Mutating an Antibody Fv Against a RusA Family Endodeoxyribonuclease

The target is a RusA family crossover junction endodeoxyribonuclease from Eubacteriales, possibly a single domain of it: MEAKFTIPGRAIPKARPRVTRAGYAYTPRTTQQFEQLVRIAYKNQCGNFEFPKGAPLLMNIEFCFEPPKSWPKQKREKAIQRKKYPTARPDLDNLWKAVADALNGIAYNDDSQIVAVTCRKVYGEKYRSNVQIATLNY

The starting antibody Fv is: VH: QVQLQQSGAELARPGASVKLSCKASGYTFTLYAMSWVKQRTGQGLEWIGENYIFKGHTYHNEKFRGKATLTADKSSSTAYVQLSSLTSEDSAVYFCARGGVKGPLDYWGQGTLVTVSA VL: DVLMTQTPLSLPVSLGDQASISCRSSQSLEDSDGDTYLEWYLQKPGQSPKLLIYKVSNRASGVPDRFSGSGSGTDFTLKISRVEAEDLGVYYCFQSNADTLTFGGGTKLEIK

A model of the two together, with the target as the first chain:
């Protein structure tokens, strides 16, 4: 069993809840916006498909970033051709966690079902994230 | 066809609380945020806050923190705002409005009049 | 908070005239994604607001092409090329770029 979809826009890492001066915990709004974008992208491209509860899953993600607009044109073109890689934040582990957590109760019952993750950050012409989820038996 | 149907007018005393409802239909309720907007008679629009329904995270205009509590019931596709410690300044029409990930409030309810009088 | 300043506060027109409404924000409404999150709403008497324009210049579904939006950065304009009676009401600009969403003070379009 397999699902593939593309999340448009800039990937936002899973943030820890923050605490206000008054002591209230909250999740940054940009985190909620990205997770909602993930859910919409999955629903639009995969419909109501859900992996069986308890099934062991593989997740493969490619996070595409636009090169900084401040870079010279030649440097940006080399980055798009995969001759340069994004080495600044955000960190990969926080990025895939945002995608995996967003899909709880939509693509699968719980992201604890994910037993293997392969992900990478790359440069490309447009911000997007390419996602594949599959059962290990197939 | 997206529709947002709000509850009927409320008459309340100072110090009381009221809970207003907004029933959504025509779309997947959990995939959109629900905002609440206040309009006092003859005045402009004020954004109160929003609820990101799926996990229930809420965000407020700081002016309304402690005044407005945003909740939802996913099974009935209904969003709520509870207004506490009412004063005459809370007398207004309250709208619910659907928001996407980022961008406009694209569909609005008909509004609920709240009147606070001694 | 982002301050949204509309001018004029009241705009009396004759039917068939062109109308122009200005909105100025206290900071840029351009996001790092390259989009500018500025919207226009019309609230007709006794009704809820309706979306007219999103992301500066895109007409919402069902909005006549006599409505147009323009601008960038902090300065934005809504134009109505030929005002009709059904266009009466209060126009609001709105920004959704910042953490607190804010409306302009409104511009009342009324017939002379």
């Amino acid at each position: 069993m397999e699902a593939k979809f593309t999340i448009p826009g800039r990937a936002i890492p899973k943030a820890r809840p923050r605490v206000t001066r008054a002591g209230y915990a909250y999740t940054p709004r940009t985190t909620q916006q990205f997770e909602q974008l993930v859910r919409i992208a999955y629903k639009n491209q995969c419909g109501n498909f859900e992996f069986p509860k308890g099934a062991p899953l593989l997740m493969n993600i490619e996070f595409c970033f636009e090169p900084p607009k401040s870079w010279p044109k030649q440097k940006r073109e080399k980055a798009i051709q995969r001759k340069k890689y994004p080495t600044a934040r955000p960190d990969l582990d926080n990025l895939w966690k945002a995608v995996a957590d967003a899909l709880n109760g939509i693509a699968y019952n719980d992201d604890s079902q994910i037993v293997a993750v392969t992900c990478r950050k790359v440069y490309g012409e447009k911000y997007r994230s390419n996602v594949q989820i599959a059962t290990l038996n197939y | 066809q997206v529709q947002l149907q709000q509850s009927g007018a409320e008459l309340a005393r100072p110090g009381a609380s009221v809970k207003l409802s907004c029933k959504a239909s025509g779309y997947t309720f959990t995939l959109y945020a629900m905002s609440w907007v206040k309009q006092r008679t003859g005045q402009g629009l004020e954004w109160i806050g929003e609820n990101y329904i799926f996990k229930g995270h809420t965000y407020h205009n700081e002016k309304f923190r402690g005044k407005a509590t945003l909740t939802a019931d996913k099974s009935s596709s209904t969003a709520y705002v509870q207004l506490s410690s009412l004063t005459s300044e809370d007398s207004a029409v309250y709208f619910c409005a659907r928001g996407g990930v980022k961008g406009p409030l694209d569909y609005w309810g008909q509004g609920t009049l709240v009147t606070v009088s001694a | 908070d982002v301050l949204m300043t509309q001018t004029p506060l009241s705009l009396p027109v004759s039917l068939g005239d062109q109308a122009s409404i200005s909105c100025r924000s206290s900071q840029s409404l351009e996001d790092s994604d390259g989009d500018t999150y500025l919207e226009w709403y019309l609230q007709k008497p006794g009704q809820s607001p309706k979306l007219l324009i999103y992301k500066v210049s895109n007409r919402a579904s069902g909005v006549p092409d006599r409505f147009s939006g323009s601008g960038s950065g902090t300065d934005f304009t809504l134009k109505i090329s030929r005002v009709e009676a059904e266009d009466l009401g209060v126009y609001y600009c709105f920004q959704s770029n910042a953490d607190t969403l804010t409306f302009g003070g409104g511009t009342k379009l009324e017939i002379k």

The Fv sits on a target helix running through Arg29, Gln32, Gln33, Gln36 and Arg39, and on neighboring loops. Residues marked VH or VL are the antibody's, numbered sequentially along each chain; unmarked residues are the target's. All structures and outcomes here are model predictions, plausible but untested by experiment. Each round mutates the best design so far, called the incumbent.

1. VH Y52V replaces a CDR-H2 tyrosine that rests against Gln32 and Gln33. The calculation strongly disfavors it. No reliable binding geometry emerges, perhaps because valine is too short to cover these glutamines as a ring does.

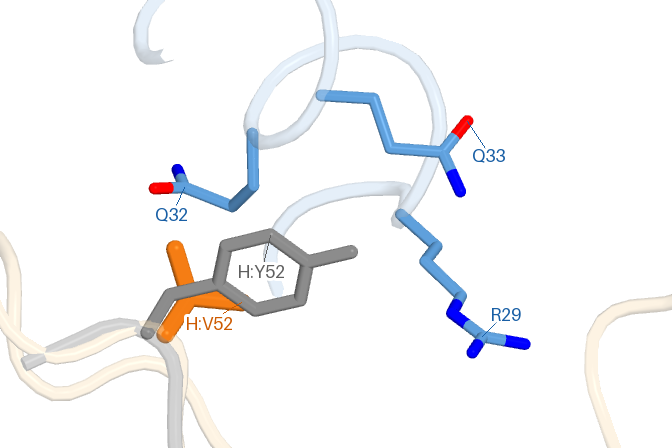
VH Y52V overlaid on the incumbent's pose near Arg29, Gln32 and Gln33, with the old side chain gray, the new one orange and target residues blue. Throughout, dashed lines are the polar contacts of just the one model drawn; the discussion ignores those that don't recur across predictions.

2. VH K55N + VH H57N alters the same loop. VH Lys55 forms salt bridges with Glu35 and Asp101, although close to the like-charged Lys14 and Arg39; VH His57 hydrogen-bonds to Gln32. The pair is predicted to be very damaging. The complex cannot be placed with confidence, and either substitution could be responsible.

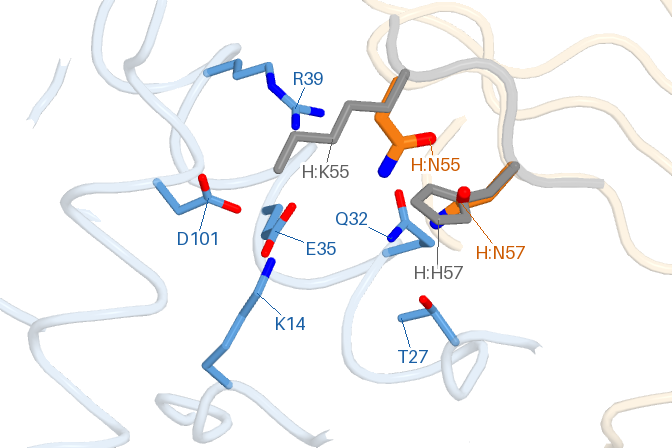
VH K55N + VH H57N overlaid on the incumbent's pose near Gln32, Glu35 and Asp101.

3. VH K102F changes a CDR-H3 lysine that only grazes Gln33. The variant is a better predicted binder and becomes the incumbent. The ring packs against Gln33 and Phe34, probably burying surface the lysine left exposed. Elsewhere, VH Tyr32 reaches Ile40 and VL Asp33 engages Arg10, while backbone hydrogen bonds from VH Thr30 and VL Ala98 disappear.

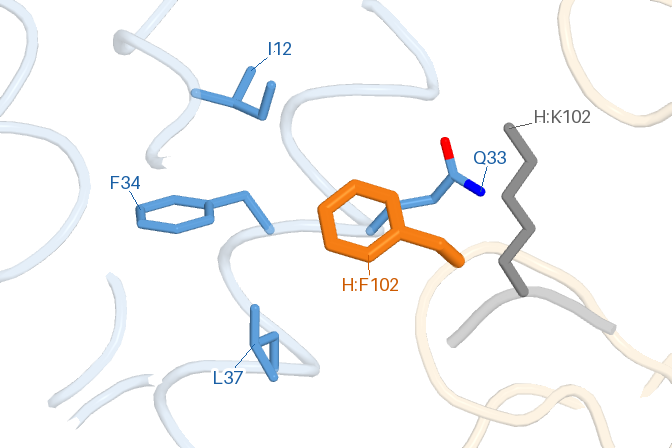
VH K102F beside Gln33, Phe34 and Leu37.

4. VH L31M + VH G100R replaces a leucine lying against Arg39 and Lys43 and a glycine whose backbone hydrogen-bonds to Gln36. The result is computed to be highly unfavorable, with no dependable pose. Arginine may be too bulky so near the helix, but the methionine could also contribute.

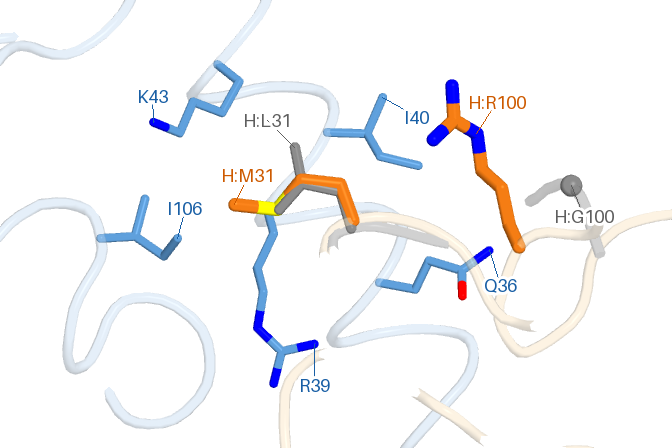
VH L31M + VH G100R overlaid on the incumbent's pose near Gln36, Arg39 and Lys43.

5. VH K55N, now alone, removes the lysine paired with Glu35 and Asp101. This variant is predicted to bind more weakly. Asparagine hydrogen-bonds to Gln32 but cannot form salt bridges, which suggests that attraction to the acids outweighs the lysine's repulsion from Lys14 and Arg39.

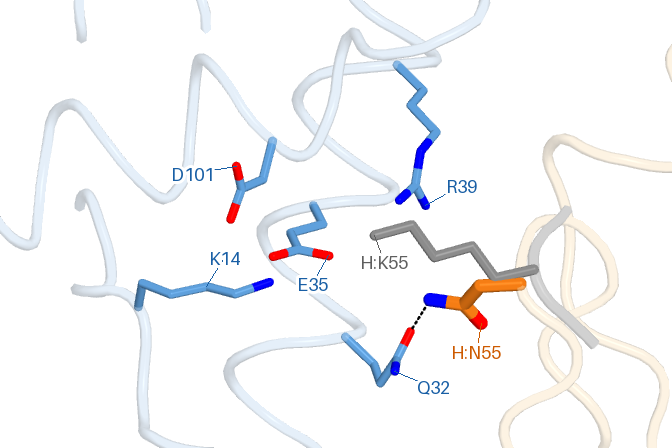
VH K55N among Lys14, Gln32, Glu35, Arg39 and Asp101.

6. VH L31I + VL D99Y changes the leucine on Arg39 and Lys43 and a CDR-L3 aspartate that skims Tyr26 and Arg29. The calculation disfavors the combination. Isoleucine adds Ile40 to its neighbors, and tyrosine packs on Thr20 and Tyr26. However, VH Tyr52 leaves Gln33 and VL Ser96 loses its backbone hydrogen bond to Arg29, so the new packing may come at the expense of the central fit.

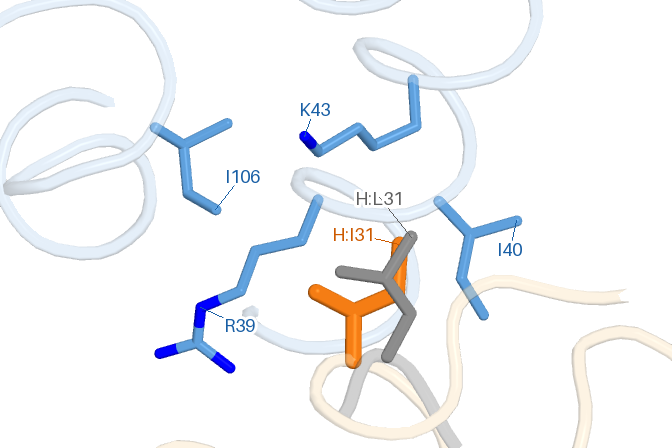
VH L31I beside Arg39, Ile40 and Lys43.

7. VH F54L + VL D33I replaces a ring lying on Arg39 and Ile106 and a CDR-L1 aspartate that contacts Arg10 through packing and a backbone hydrogen bond. The outcome is a poorer predicted binder. Both positions keep their partners, and isoleucine also reaches Ile12. The cost may lie nearby, where VH Lys55 loses Glu35 and VH Tyr52 loses Gln33.

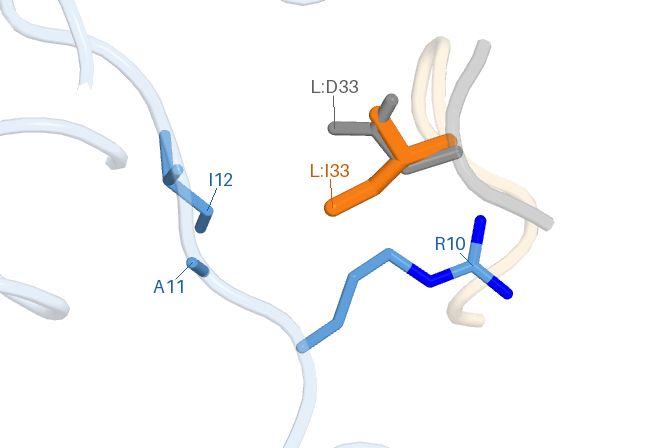
VL D33I beside Arg10, Ala11 and Ile12.

8. VH L31F + VL D99L exchanges the leucine against Arg39 and Lys43 and the aspartate at the margin of Tyr26 and Arg29. Predicted binding is far weaker, and no convincing complex forms. The ring could crowd the helix, or the aspartate's polarity could be missed; this pair cannot distinguish the two.

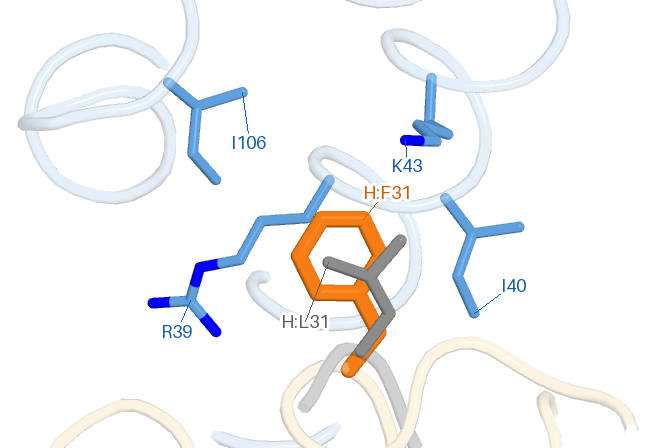
VH L31F overlaid on the incumbent's pose near Arg39, Ile40 and Lys43.

9. VH F54L + VH V101L changes the phenylalanine on Arg39 and Ile106 and a CDR-H3 valine on Leu37 and Ile40. The calculation finds this strongly unfavorable. VH Leu101 retains the valine's partners, while VH Leu54 loses Ile106. So modest a change in contacts does not readily explain so large a penalty.

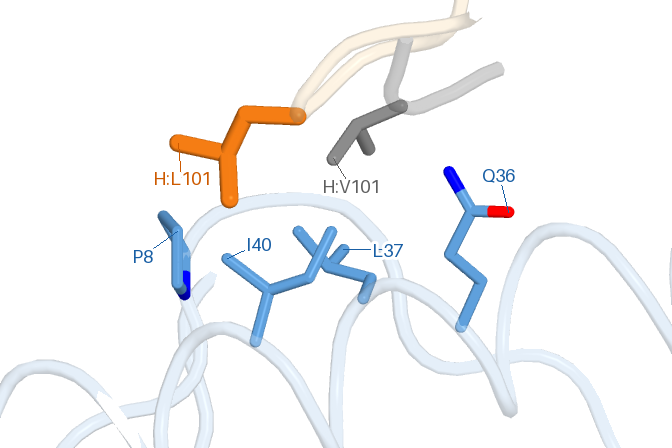
VH V101L beside Leu37 and Ile40.

10. VH Y59W + VL L101M alters two residues that pack on Arg29. The tyrosine also covers Thr27, Pro28 and Gln32 and hydrogen-bonds to the Thr27 backbone. The variant is a much poorer predicted binder, and its placement is uncertain. Tryptophan is larger and lacks the hydroxyl, a plausible cause, although the methionine is not tested separately.

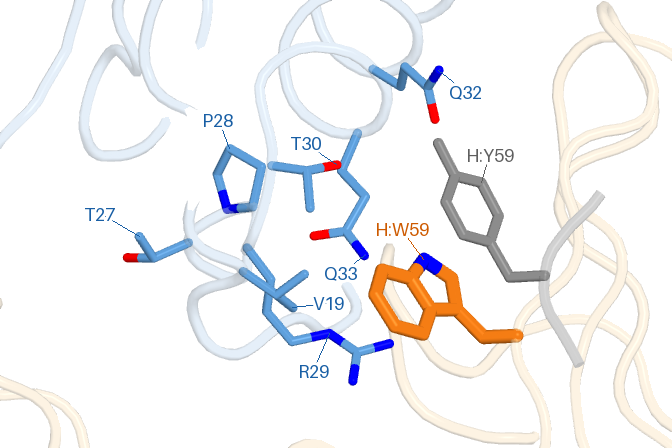
VH Y59W overlaid on the incumbent's pose near Thr27, Pro28, Arg29 and Gln32.

11. VH Y52F + VL D33Y removes the hydroxyl from the ring on Gln32 and Gln33 and replaces the aspartate on Arg10. The calculation favors the pair, and both are carried forward. VH Phe52 extends its packing to Arg29 and Gln36. VL Tyr33 keeps the backbone hydrogen bond to Arg10 and spreads over Ile12 and Pro13, nonpolar surface well suited to a ring. VL Asp99 also hydrogen-bonds to the Arg29 backbone. Either mutation may account for the gain.

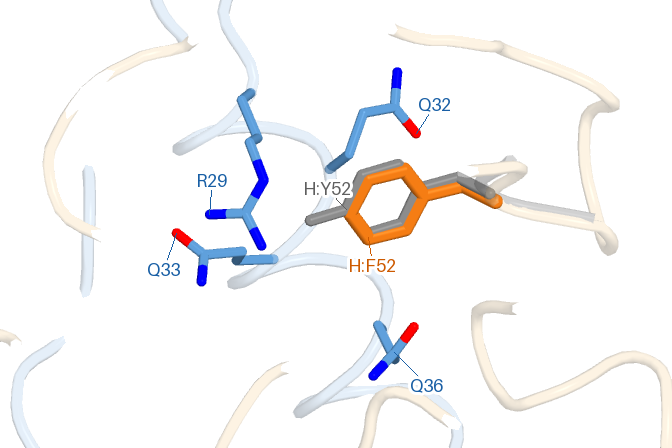
VH Y52F among Arg29, Gln32, Gln33 and Gln36.

12. VH Y32H + VH A33F changes CDR-H1, where the tyrosine packs on Ile40 and the alanine backbone hydrogen-bonds to Gln36. This is predicted to be severely damaging. Histidine only brushes Ile40, and phenylalanine meets Gln33, but VH positions 33 and 99 both lose their backbone bonds to Gln36. The added bulk may hold these loops away from the helix.

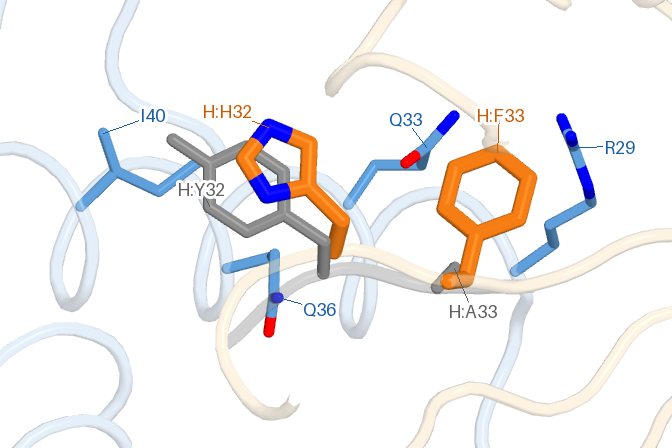
VH Y32H + VH A33F near Gln33, Gln36 and Ile40.

13. VH F52A + VL D99E removes the ring spanning Arg29, Gln32, Gln33 and Gln36 and lengthens an aspartate now hydrogen-bonded to Tyr26 and the Arg29 backbone. The variant is predicted to bind far more weakly. Alanine touches only Gln32, and glutamate trades the hydrogen bonds for a salt bridge with Arg18. Taken with round 1, this suggests that VH position 52 needs a large side chain.

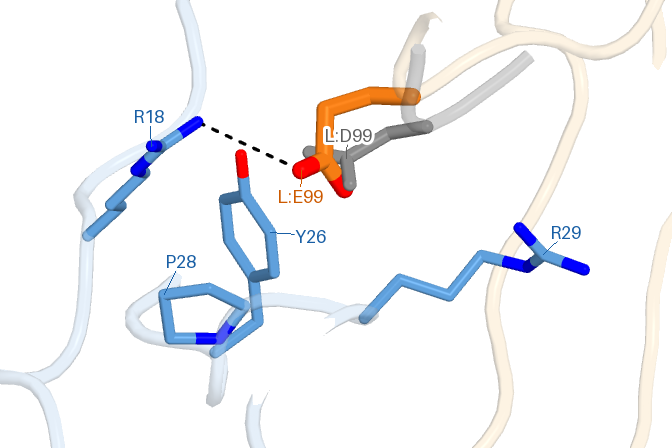
VL D99E near Arg18, Tyr26 and Arg29.

14. VH P104G + VL S96L replaces a proline at the fringe of Arg29 and a serine with a backbone hydrogen bond to that arginine. The change is predicted to be advantageous, and the variant becomes the incumbent. Neither new residue makes substantial target contact. Instead, the backbones of VH Gly100 and VH Val101 hydrogen-bond to Gln36 and Gln33, respectively, and VH Phe102 reaches Pro8, though some contact with Tyr26 is lost. The benefit is probably indirect, with one or both mutations letting CDR-H3 settle against the helix.

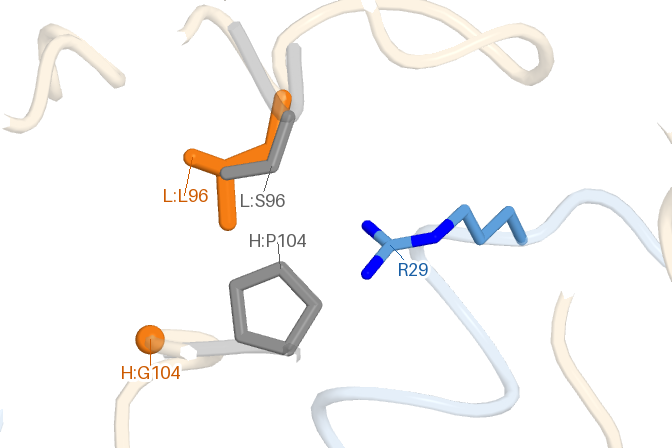
VH P104G + VL S96L near Arg29.

15. VL D35N neutralizes an aspartate that packs against Arg10 and forms a salt bridge with it. The mutation is predicted to be tolerated, with no clear gain, so the incumbent stays. Asparagine only grazes Arg10 and Ile12, suggesting that the salt bridge contributes little on balance.

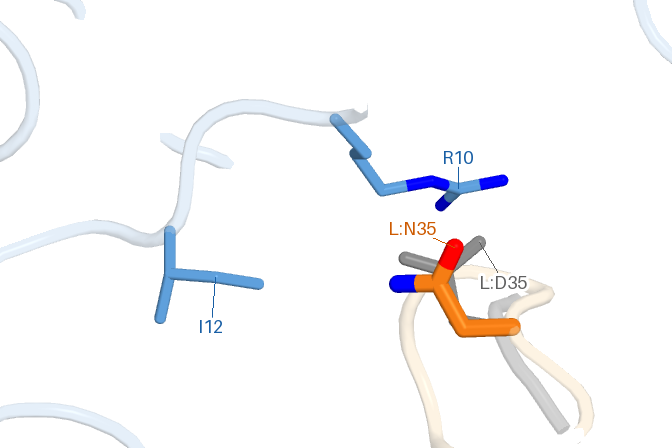
VL D35N beside Arg10 and Ile12.

16. VH H57K + VH G103S changes the histidine that packs on and hydrogen-bonds to Gln32, and a glycine lying loosely near Arg29 and Gln33. The calculation is essentially indifferent, and neither is kept. Lysine preserves the packing without the hydrogen bond, and serine stays peripheral. VH Val101 loses its bond to Gln33, perhaps offset by VL Asp99 packing on Tyr26.

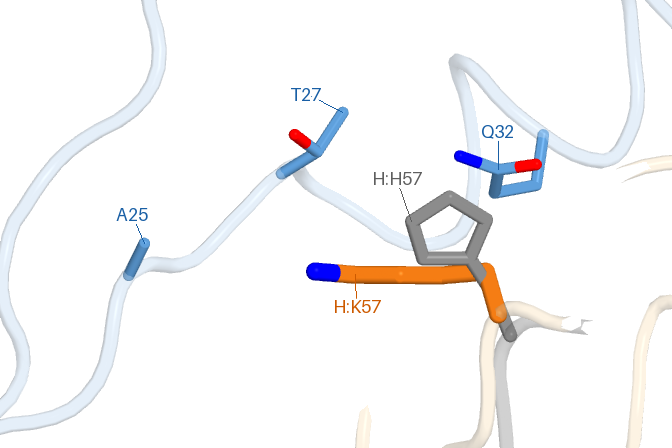
VH H57K near Ala25, Thr27 and Gln32.

17. VH H57K alone replaces the histidine bonded to Gln32. Predicted binding is about the same, and the incumbent is retained. Lysine again lies against Gln32, so the histidine's hydrogen bond appears dispensable when that packing remains.

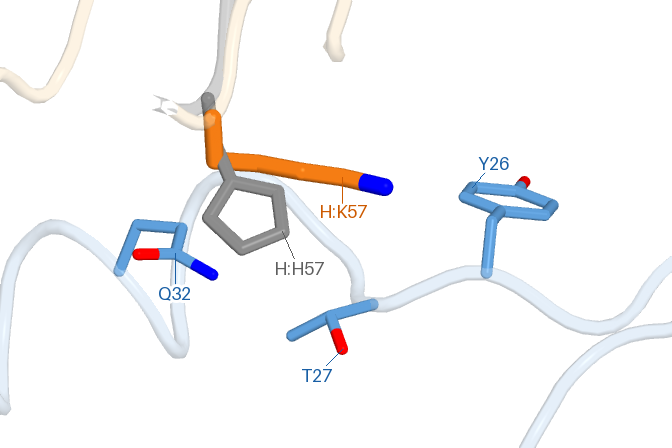
VH H57K near Tyr26, Thr27 and Gln32.

The best design is that of round 14, carrying VH Y52F + VH K102F + VH P104G + VL D33Y + VL S96L. It is a far better predicted binder than the starting Fv, and its interface is modeled with confidence.

Its sequence is: VH: QVQLQQSGAELARPGASVKLSCKASGYTFTLYAMSWVKQRTGQGLEWIGENFIFKGHTYHNEKFRGKATLTADKSSSTAYVQLSSLTSEDSAVYFCARGGVFGGLDYWGQGTLVTVSA VL: DVLMTQTPLSLPVSLGDQASISCRSSQSLEDSYGDTYLEWYLQKPGQSPKLLIYKVSNRASGVPDRFSGSGSGTDFTLKISRVEAEDLGVYYCFQLNADTLTFGGGTKLEIK

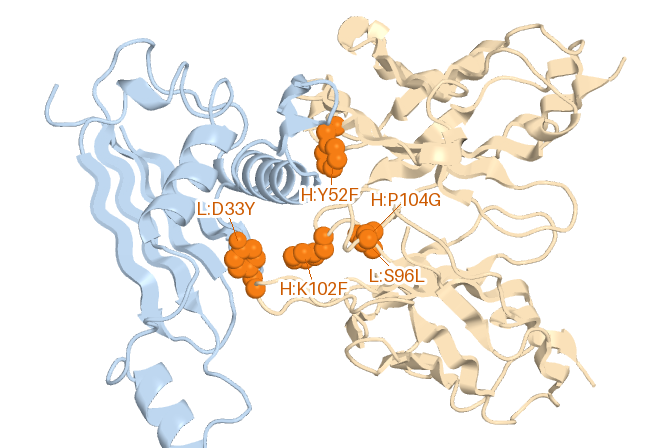
The final complex, with the target pale blue, the Fv pale orange and side chains that differ from the start as orange spheres.

Against this target, the predictions favor aromatic rings along the helix and adjoining loops: VH Phe52 over Arg29, Gln32 and Gln33; VH Phe102 against Pro8 and Leu37; and VL Tyr33 across Arg10, Ile12, Pro13 and Pro90. They favor a positive charge at VH 55, facing Glu35, and small residues at VH 33, 99, 100 and 101, whose backbones hydrogen-bond to Gln36 or Gln33. Around Arg29, the preferred design retains the VH Glu50 salt bridge, packing from VH Tyr59 and VL Leu101, and the VL Asp99 hydrogen bond. VH Leu31, VH Tyr32 and VH Phe54 cover the region of Arg39 and Ile40. Lysine at VH 57 and asparagine at VL 35 are tolerated.

The calculations argue most directly against valine at VH 52 and asparagine at VH 55. From paired mutations only, they also caution against adding bulk near Gln36, shrinking VH Phe54, or replacing VH Leu31, VH Tyr59 or VL Asp99.